Student: The target is protein-N(pi)-phosphohistidine--D-fructose phosphotransferase: MKIVGVAACITGVAHTYMAQEAIEQECKKRGYDVKVETQGGMGIENELSEDEIAEADVVILAIAIGIEGVERFEDKEDAGLVISLNPAEVVRDPAAIIDRAEKLAS

The starting binder is a nanobody, numbered sequentially: QVQLQESGGGLVQAGGSLRLSCKASGIVSLIKYTTWYRQAPGKERELVALILPDGDTATVDSVKGRFTISRDNVQNTVYLEMNNLKPEDTAVYYCNARMKYTTETYWGQGTQVTVSS

Structure prediction before any mutation:
């Protein structure tokens, strides 16, 4: 399974990275391909390409603020393949979020 | 390319304190952030706290106010100061380093923390 995501938190860069870490480690544990872009005080890091988004099975938007380039995900949104939630929710229970991703892709 | 060594674990009574250390060696300038995890017996490994090289930090809600992550950039050491310890904090504590520019991570071997009631 291929998962891409964006993490963006209003609290700070460390909280953004914590959300990225939670998604990536759960995906690695399950043997999934994963790439999580971050947006925040350091700008855009680990940016998702058009091809990476197109190839993904599910998109996870772990965001608490508006992000740059949200239109990149319109096709996945229209297909019902986007999960949007607060960064704190993914940190609290990353397994539940990846379980939701599995159900969407099936 | 990066090696991590945890220390400072031990047996402590409930309400007590411990300070864990995670010393990094190798190409430490390529570390993007360092994370403490813990794994209780029979449970999944879980995030505890995260720190950046500039000292910015994040801590999970379950330990907020009791645990503090910090670093010494001269010694390349990240600390986890644990106060008001509870039996449910009993776990093996691991540090992990996430590298810049990749998704590569490196784990320490862990240090046991046991909190008796």
């Amino acid at each position: 399974m291929k998962i891409v995501g964006v993490a963006a938190c209003i609290t700070g860069v460390a909280h953004t990275y914590m959300a990225q870490e939670a998604i990536e480690q759960e995906c690695k544990k399950r043997g999934y391909d994963v790439k999580v872009e971050t947006q925040g005080g350091m700008g855009i890091e680990n940016e998702l390409s058009e091809d990476e988004i197109a190839e993904a099975d599910v998109v996870i938007l772990a965001i608490a603020i508006g992000i740059e380039g949200v239109e990149r995900f319109e096709d996945k949104e229209d297909a019902g393949l986007v999960i949007s939630l607060n960064p704190a929710e993914v940190v609290r229970d990353p397994a539940a979020i990846i379980d939701r991703a599995e159900k969407l892709a099936s | 390319q990066v090696q991590l060594q945890e220390s400072g674990g031990g047996l402590v009574q409930a309400g007590g304190s411990l300070r864990l250390s995670c010393k990094a060696s190798g190409i430490v300038s390529l570390i993007k952030y360092t994370t403490w995890y813990r794994q209780a017996p029979g449970k999944e490994r879980e995030l505890v706290a995260l720190i950046l090289p500039d000292g910015d930090t994040a801590t999970v809600d379950s330990v907020k106010g009791r645990f503090t992550i910090s670093r010494d950039n001269v010694q390349n050491t990240v600390y986890l100061e644990m106060n008001n310890l509870k039996p449910e904090d009993t776990a093996v504590y691991y540090c992990n380093a996430r590298m810049k520019y990749t998704t590569e991570t490196y784990w320490g071997q862990g240090t046991q923390v046991t909190v008796s009631s």

Tutor: All structures and binding effects here come from computer modelling, with nothing measured.

Student: The first candidate is L52→I in CDR2, where leucine rests against target V13, A14 and Y17. Is that bad news for binding?

Tutor: No, it is predicted to be good news, and becomes the working design. Isoleucine keeps V13 and Y17 but leaves A14. Its branched shape may fit better, though the contacts alone don't explain the gain.

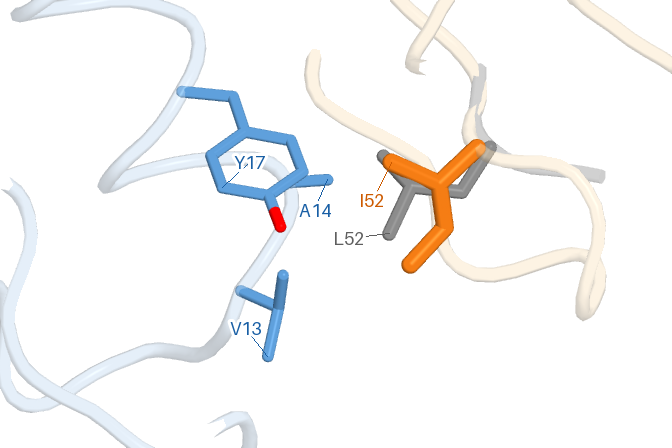
L52→I beside target V13, A14 and Y17, with the old side chain gray, the new orange and target residues blue. In every panel, a dashed line is a polar contact in that particular model; some don't hold up in repeat predictions, and the text doesn't count them.

Student: Could Y33→R, L50→A and I52→R together weaken the interaction? Y33, in CDR1, lies against target Y17 and E21 and hydrogen-bonds to E21. L50 covers target A14, Y17 and M18, beside I52.

Tutor: Yes, it likely weakens greatly, and no reliable bound arrangement emerges. Trading hydrophobic bulk for charges and a small alanine probably spoils the fit, but no single substitution can be blamed.

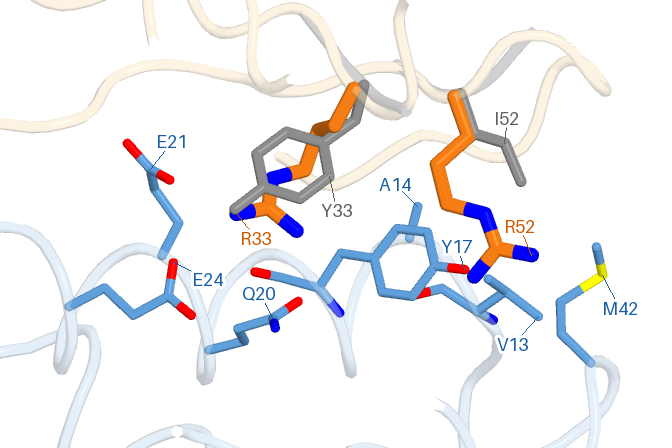
Y33→R and I52→R, overlaid on the earlier pose, near target V13, Y17 and E21.

Student: D56, in CDR2, touches target A14 and hydrogen-bonds to the backbone of V13 and A14. Does D56→E bind more poorly, as my colleague thinks?

Tutor: No, predicted binding is comparable, so D56 stays. Glutamate adds contact with target G12 and V13 and keeps the backbone bonds, which either acid can apparently supply.

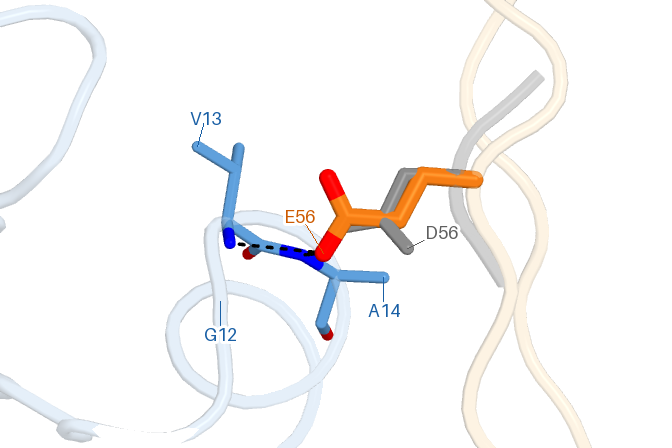
D56→E beside target G12, V13 and A14.

Student: T103, in CDR3, hydrogen-bonds through its backbone to target K28. Is T103→I bad news?

Tutor: No, binding is predicted to improve, and the working design takes it. The backbone bond survives, and isoleucine settles against target E24 and K28, probably using the nonpolar stems of these charged residues. Binder T105 also gains a hydrogen bond to K28.

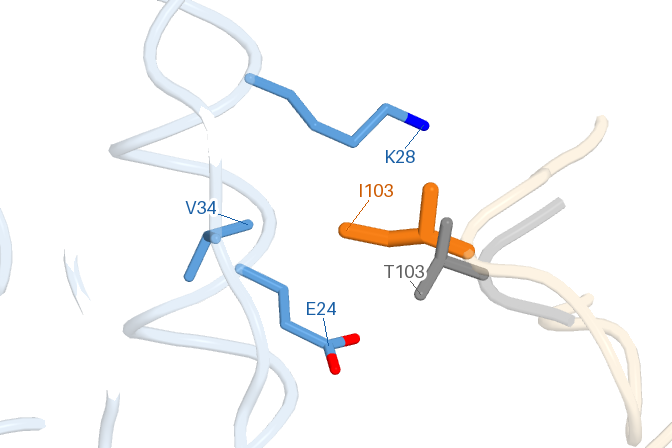
T103→I near target E24, K28 and V34.

Student: Could I52→W weaken the interaction, where isoleucine meets target V13 and Y17?

Tutor: Yes, a severe loss is expected, with no dependable pose. A site that accepts leucine and isoleucine may lack room for tryptophan's rings.

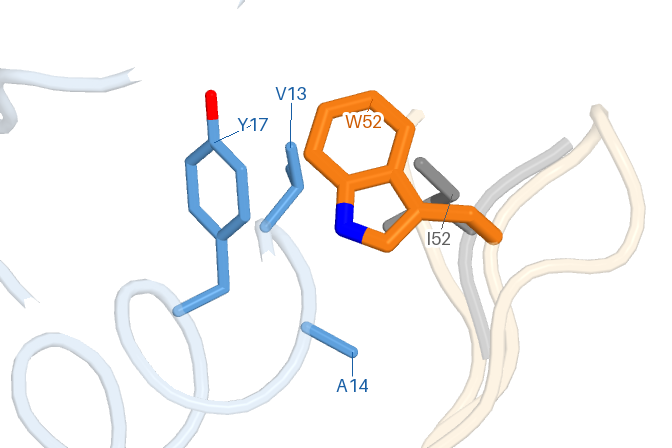
I52→W beside target V13, A14 and Y17.

Student: Next come Y33→I, T57→D and E104→W. Y33 holds target Y17 and E21, T57 grazes A14 and H15, and E104 grazes K28. Is my colleague right to expect poorer binding?

Tutor: Yes, far poorer in the prediction. I33 keeps Y17 but loses E21, D57 stays peripheral, and W104 finds no lasting contact. Binder I103 also loses target E24 and its bond to K28. The lost E21 bond is a suspect, but this candidate cannot isolate it.

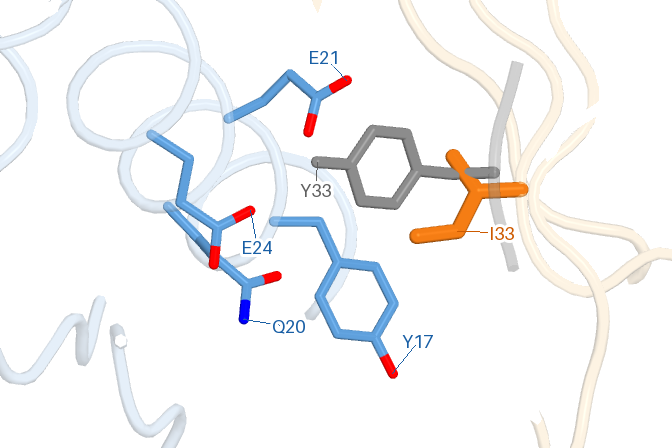
Y33→I near target Y17, Q20, E21 and E24.

Student: Is D56→E bad news now that I103 is present? Aspartate still bonds to the backbone of target V13 and A14.

Tutor: Neither good nor bad, by prediction, and D56 remains. Glutamate again preserves those bonds, which probably matter more than its added reach.

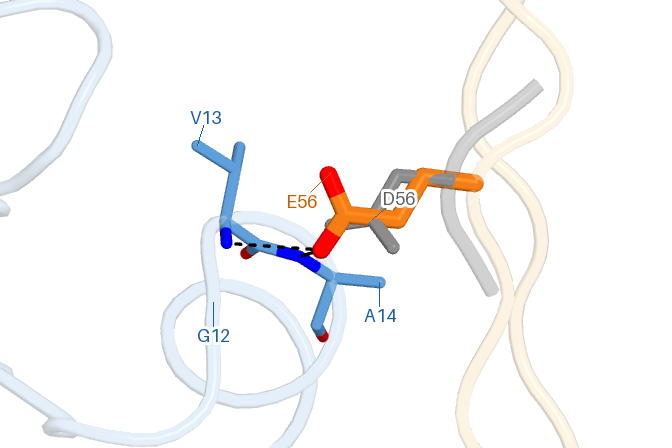
D56→E with target G12, V13 and A14.

Student: Could K32→D, D56→L and A58→I weaken the interaction? K32 leans on target Y17 and bonds to Q20, D56 holds the V13 and A14 backbone, and A58 nestles against A14, H15 and M18.

Tutor: Yes, the predicted weakening is large, and the binder cannot be placed with confidence. Leucine cannot make the acid's hydrogen bonds, isoleucine may crowd position 58, and position 32 reverses charge. Any could contribute.

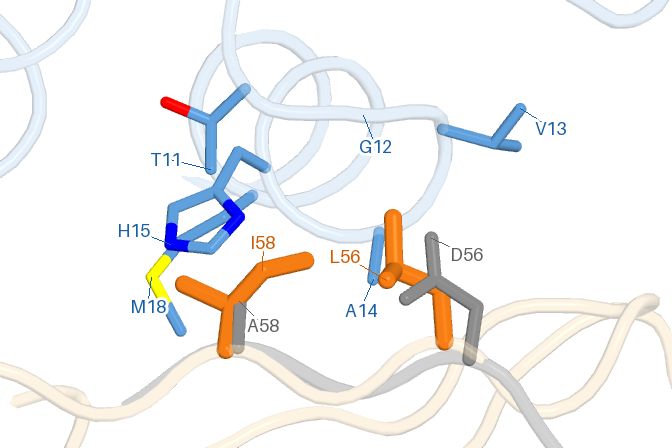
A58→I and D56→L, overlaid on the earlier pose, near target V13, A14, H15 and M18.

Student: T57, in CDR2, only brushes target A14 and H15. Does T57→S bind more poorly, as my colleague suspects?

Tutor: No, computed binding is comparable, and T57 stays. Serine is equally peripheral, so the missing methyl group probably does little.

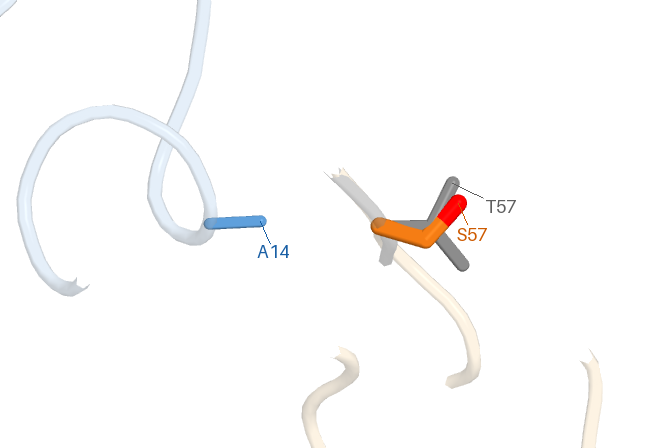
T57→S near target A14.

Student: T105, in CDR3, hydrogen-bonds to target K28. Is T105→I bad news?

Tutor: Yes, very bad news in the model. Isoleucine merely skims target E21, Q25 and K28, while binder I103 loses its hold on E24 and K28. A bulky nonpolar group among these polar residues may unsettle the loop.

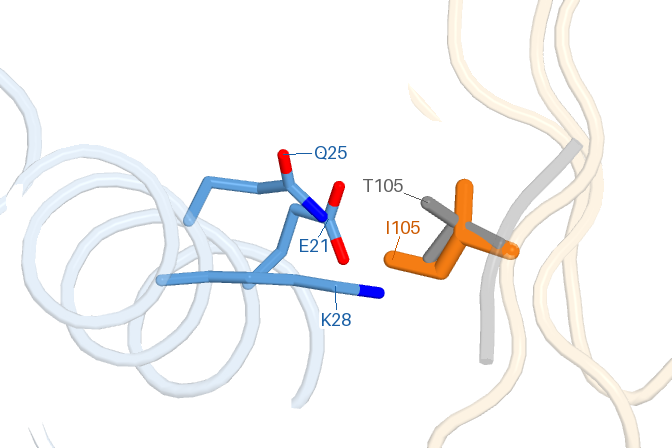
T105→I near target E21, Q25 and K28.

Student: Could T105→G weaken the interaction at that same bond to target K28?

Tutor: Unlikely; it should stay similar, and T105 is retained. Glycine makes no persistent contact, but I103 keeps its hold. So the threonine's bond looks dispensable, and isoleucine's trouble more likely comes from what it adds.

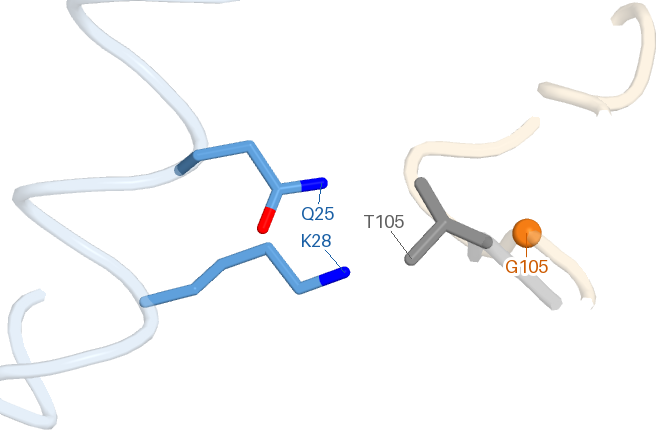
T105→G near target Q25 and K28.

Student: My colleague expects poorer binding from Y33→I alone, where tyrosine contacts target Y17 and bonds to E21. Is that so?

Tutor: Yes, predicted binding is much poorer. Isoleucine retains only Y17. Salt bridges appear from binder K32 to target E45 and binder R98 to target E21, but I103 loses its packing. This substitution suffices for a large loss, suggesting that tyrosine's ring and hydroxyl anchor the interface.

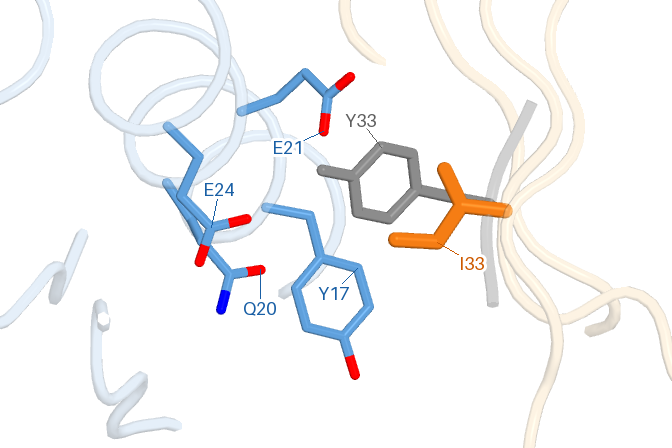
Y33→I beside target Y17, Q20, E21 and E24.

Student: Are Y33→P, D56→N and T59→N bad news? Y33 holds target Y17 and E21, D56 the V13 and A14 backbone, and T59 lightly touches H15 and M18.

Tutor: Yes, the prediction is far worse, with no trustworthy pose. Proline lacks tyrosine's reach and hydroxyl, which might be enough, so the asparagines cannot be judged.

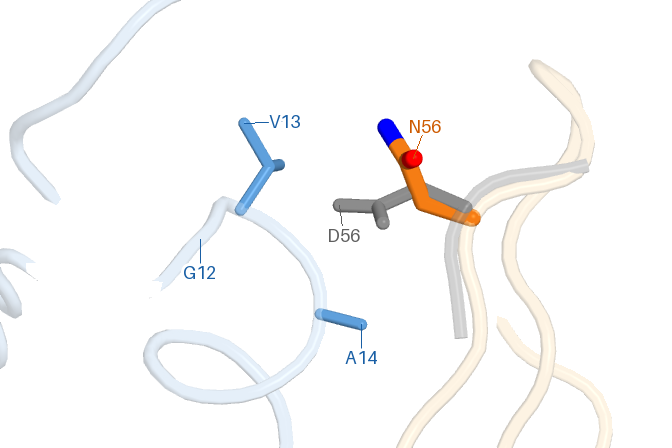
D56→N near target G12, V13 and A14.

Student: Could Y33→Q, L50→W and D56→P weaken the interaction? Y33 meets target Y17 and E21, L50 meets A14, Y17 and M18, and D56 meets V13 and A14.

Tutor: Yes, probably by a lot; modelling settles on no convincing complex. Glutamine lacks the ring, tryptophan may be oversized, and proline cannot replace the acid's bonds. Their effects are inseparable here.

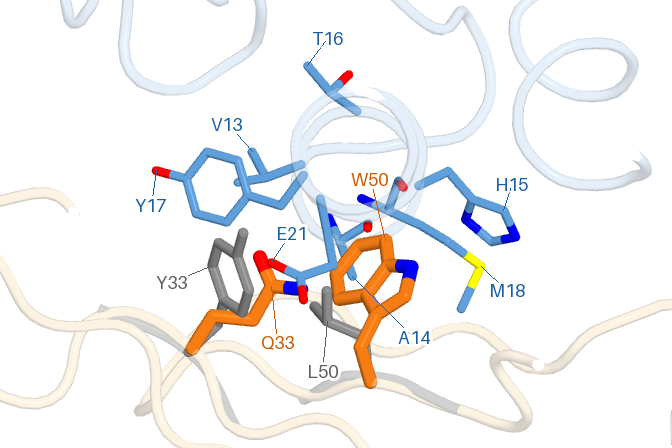
Y33→Q and L50→W, overlaid on the earlier pose, near target A14, Y17, M18 and E21.

Student: Take Y33→H, D54→Y and D56→Y. D54 has no regular target contact, while Y33 and D56 make the bonds just described. Is binding poorer, as my colleague believes?

Tutor: Yes, far poorer by computation. H33 still bonds to target E21 but loses Y17. Y54 reaches target M42, and Y56 touches V13 without the backbone bonds. The new contacts apparently cannot offset these combined losses.

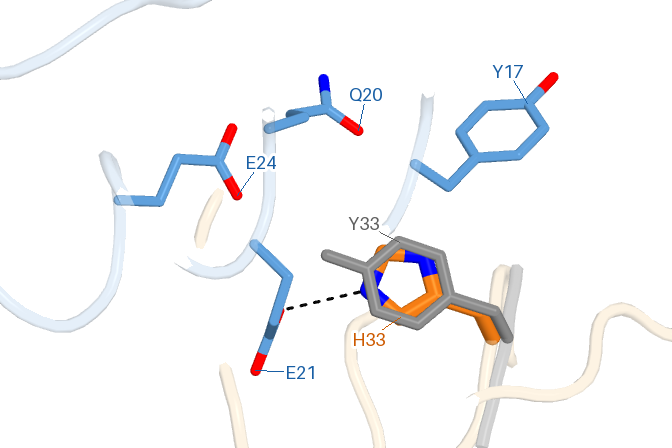
Y33→H near target Y17, Q20, E21 and E24.

Student: I103 lies along target E24 and K28, with a backbone bond to K28. Is I103→L bad news?

Tutor: Yes, it is predicted to bind worse. Leucine only grazes target K28 and N46, and the backbone bond disappears. Threonine and isoleucine both branch next to the backbone and both keep that bond, so such branching may position the loop.

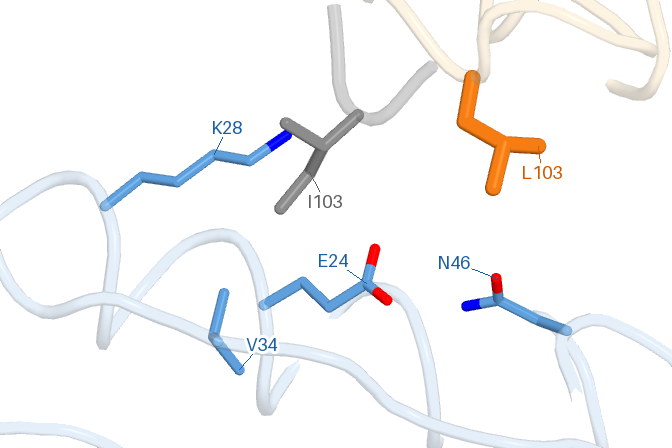
I103→L near target E24, K28, V34 and N46.

Student: Could L30→S, D56→E and T105→D weaken the interaction? L30, in CDR1, makes no sustained target contact, D56 bonds to the V13 and A14 backbone, and T105 bonds to K28.

Tutor: Unlikely; they should strengthen it, and all three enter the working design. S30 stays off the interface, and E56 keeps the backbone bonds. D105 forms a salt bridge with target K28 and a hydrogen bond to Q25, despite sitting near the like-charged E21. Since D56→E alone changes little, D105 is a plausible source of the gain, but it is never tested alone.

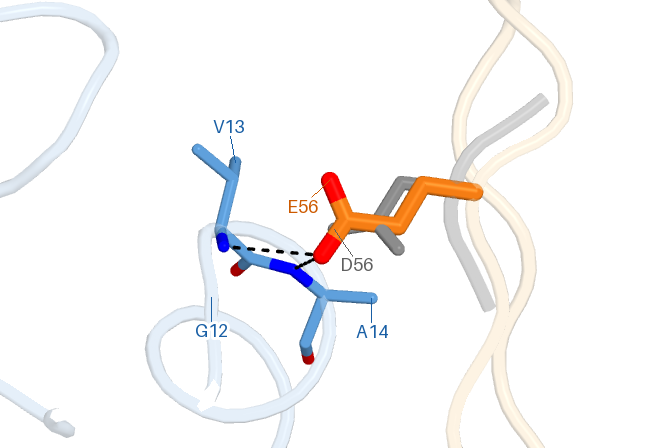
D56→E alongside target G12, V13 and A14.

Student: Does T57→I bind more poorly, as my colleague thinks? Threonine has just a glancing contact with target A14 and H15.

Tutor: No, predicted binding is about the same, so T57 stays. Isoleucine is no more engaged, suggesting that this position contributes little.

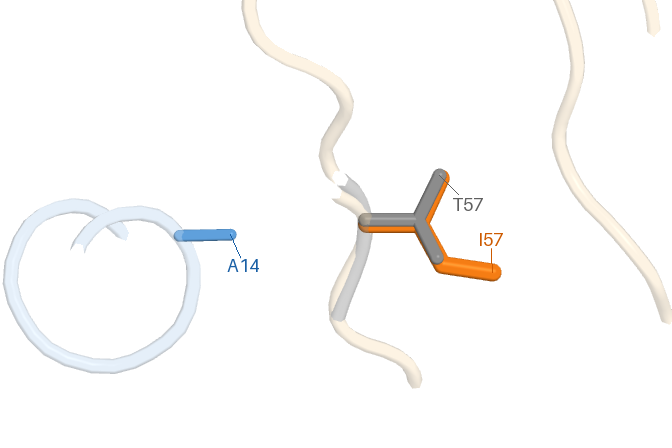
T57→I near target A14.

Student: Are I52→L, T57→S and I103→T bad news? I52 meets target V13 and Y17, T57 brushes A14 and H15, and I103 lies against E24 and K28.

Tutor: Yes, binding is expected to worsen. L52 regains target A14 and S57 remains marginal, while T103 keeps the backbone bond but loses the packing. Undoing two earlier gains probably explains it, since T57→S alone is neutral.

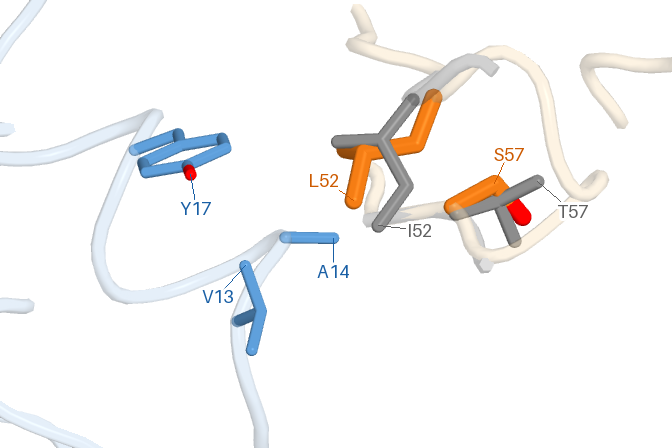
I52→L and T57→S near target V13, A14 and Y17.

Student: Which design is best overall?

Tutor: The one carrying L30→S, L52→I, D56→E, T103→I and T105→D, predicted to bind far better than the start: QVQLQESGGGLVQAGGSLRLSCKASGIVSSIKYTTWYRQAPGKERELVALIIPDGETATVDSVKGRFTISRDNVQNTVYLEMNNLKPEDTAVYYCNARMKYTIEDYWGQGTQVTVSS

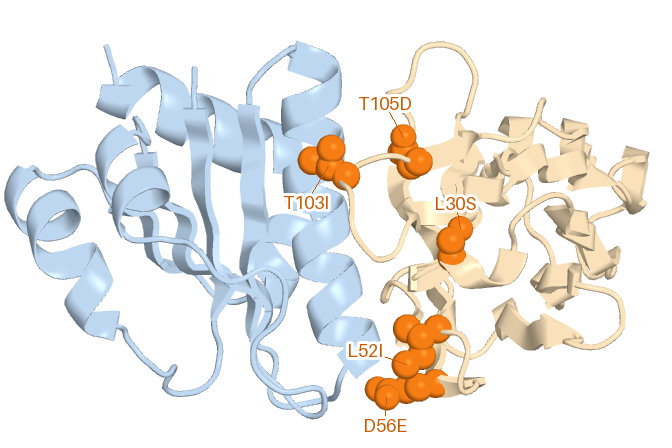
The final complex, target pale blue and binder pale orange, with side chains that differ from the start as orange spheres.

Student: What does this target want from a binder?

Tutor: The predictions favor tyrosine at 33, spanning target Y17 and E21, and moderately sized hydrophobic residues against target V13, A14, Y17 and M18: isoleucine at 52, with L50 and A58 retained, though those two are never varied alone. Position 56 suits either acid, bonding to the target backbone. In CDR3 they favor isoleucine at 103 against target E24 and K28 and, less certainly, aspartate at 105 beside Q25 and K28.

Binder Y37, E44, L47 and R98 also contribute modelled contacts, with target E21, K29, M18 and E24 respectively, but go untested. Position 57 tolerates serine or isoleucine. The predictions argue against replacing Y33, and against tryptophan at 52, leucine at 103 and isoleucine at 105.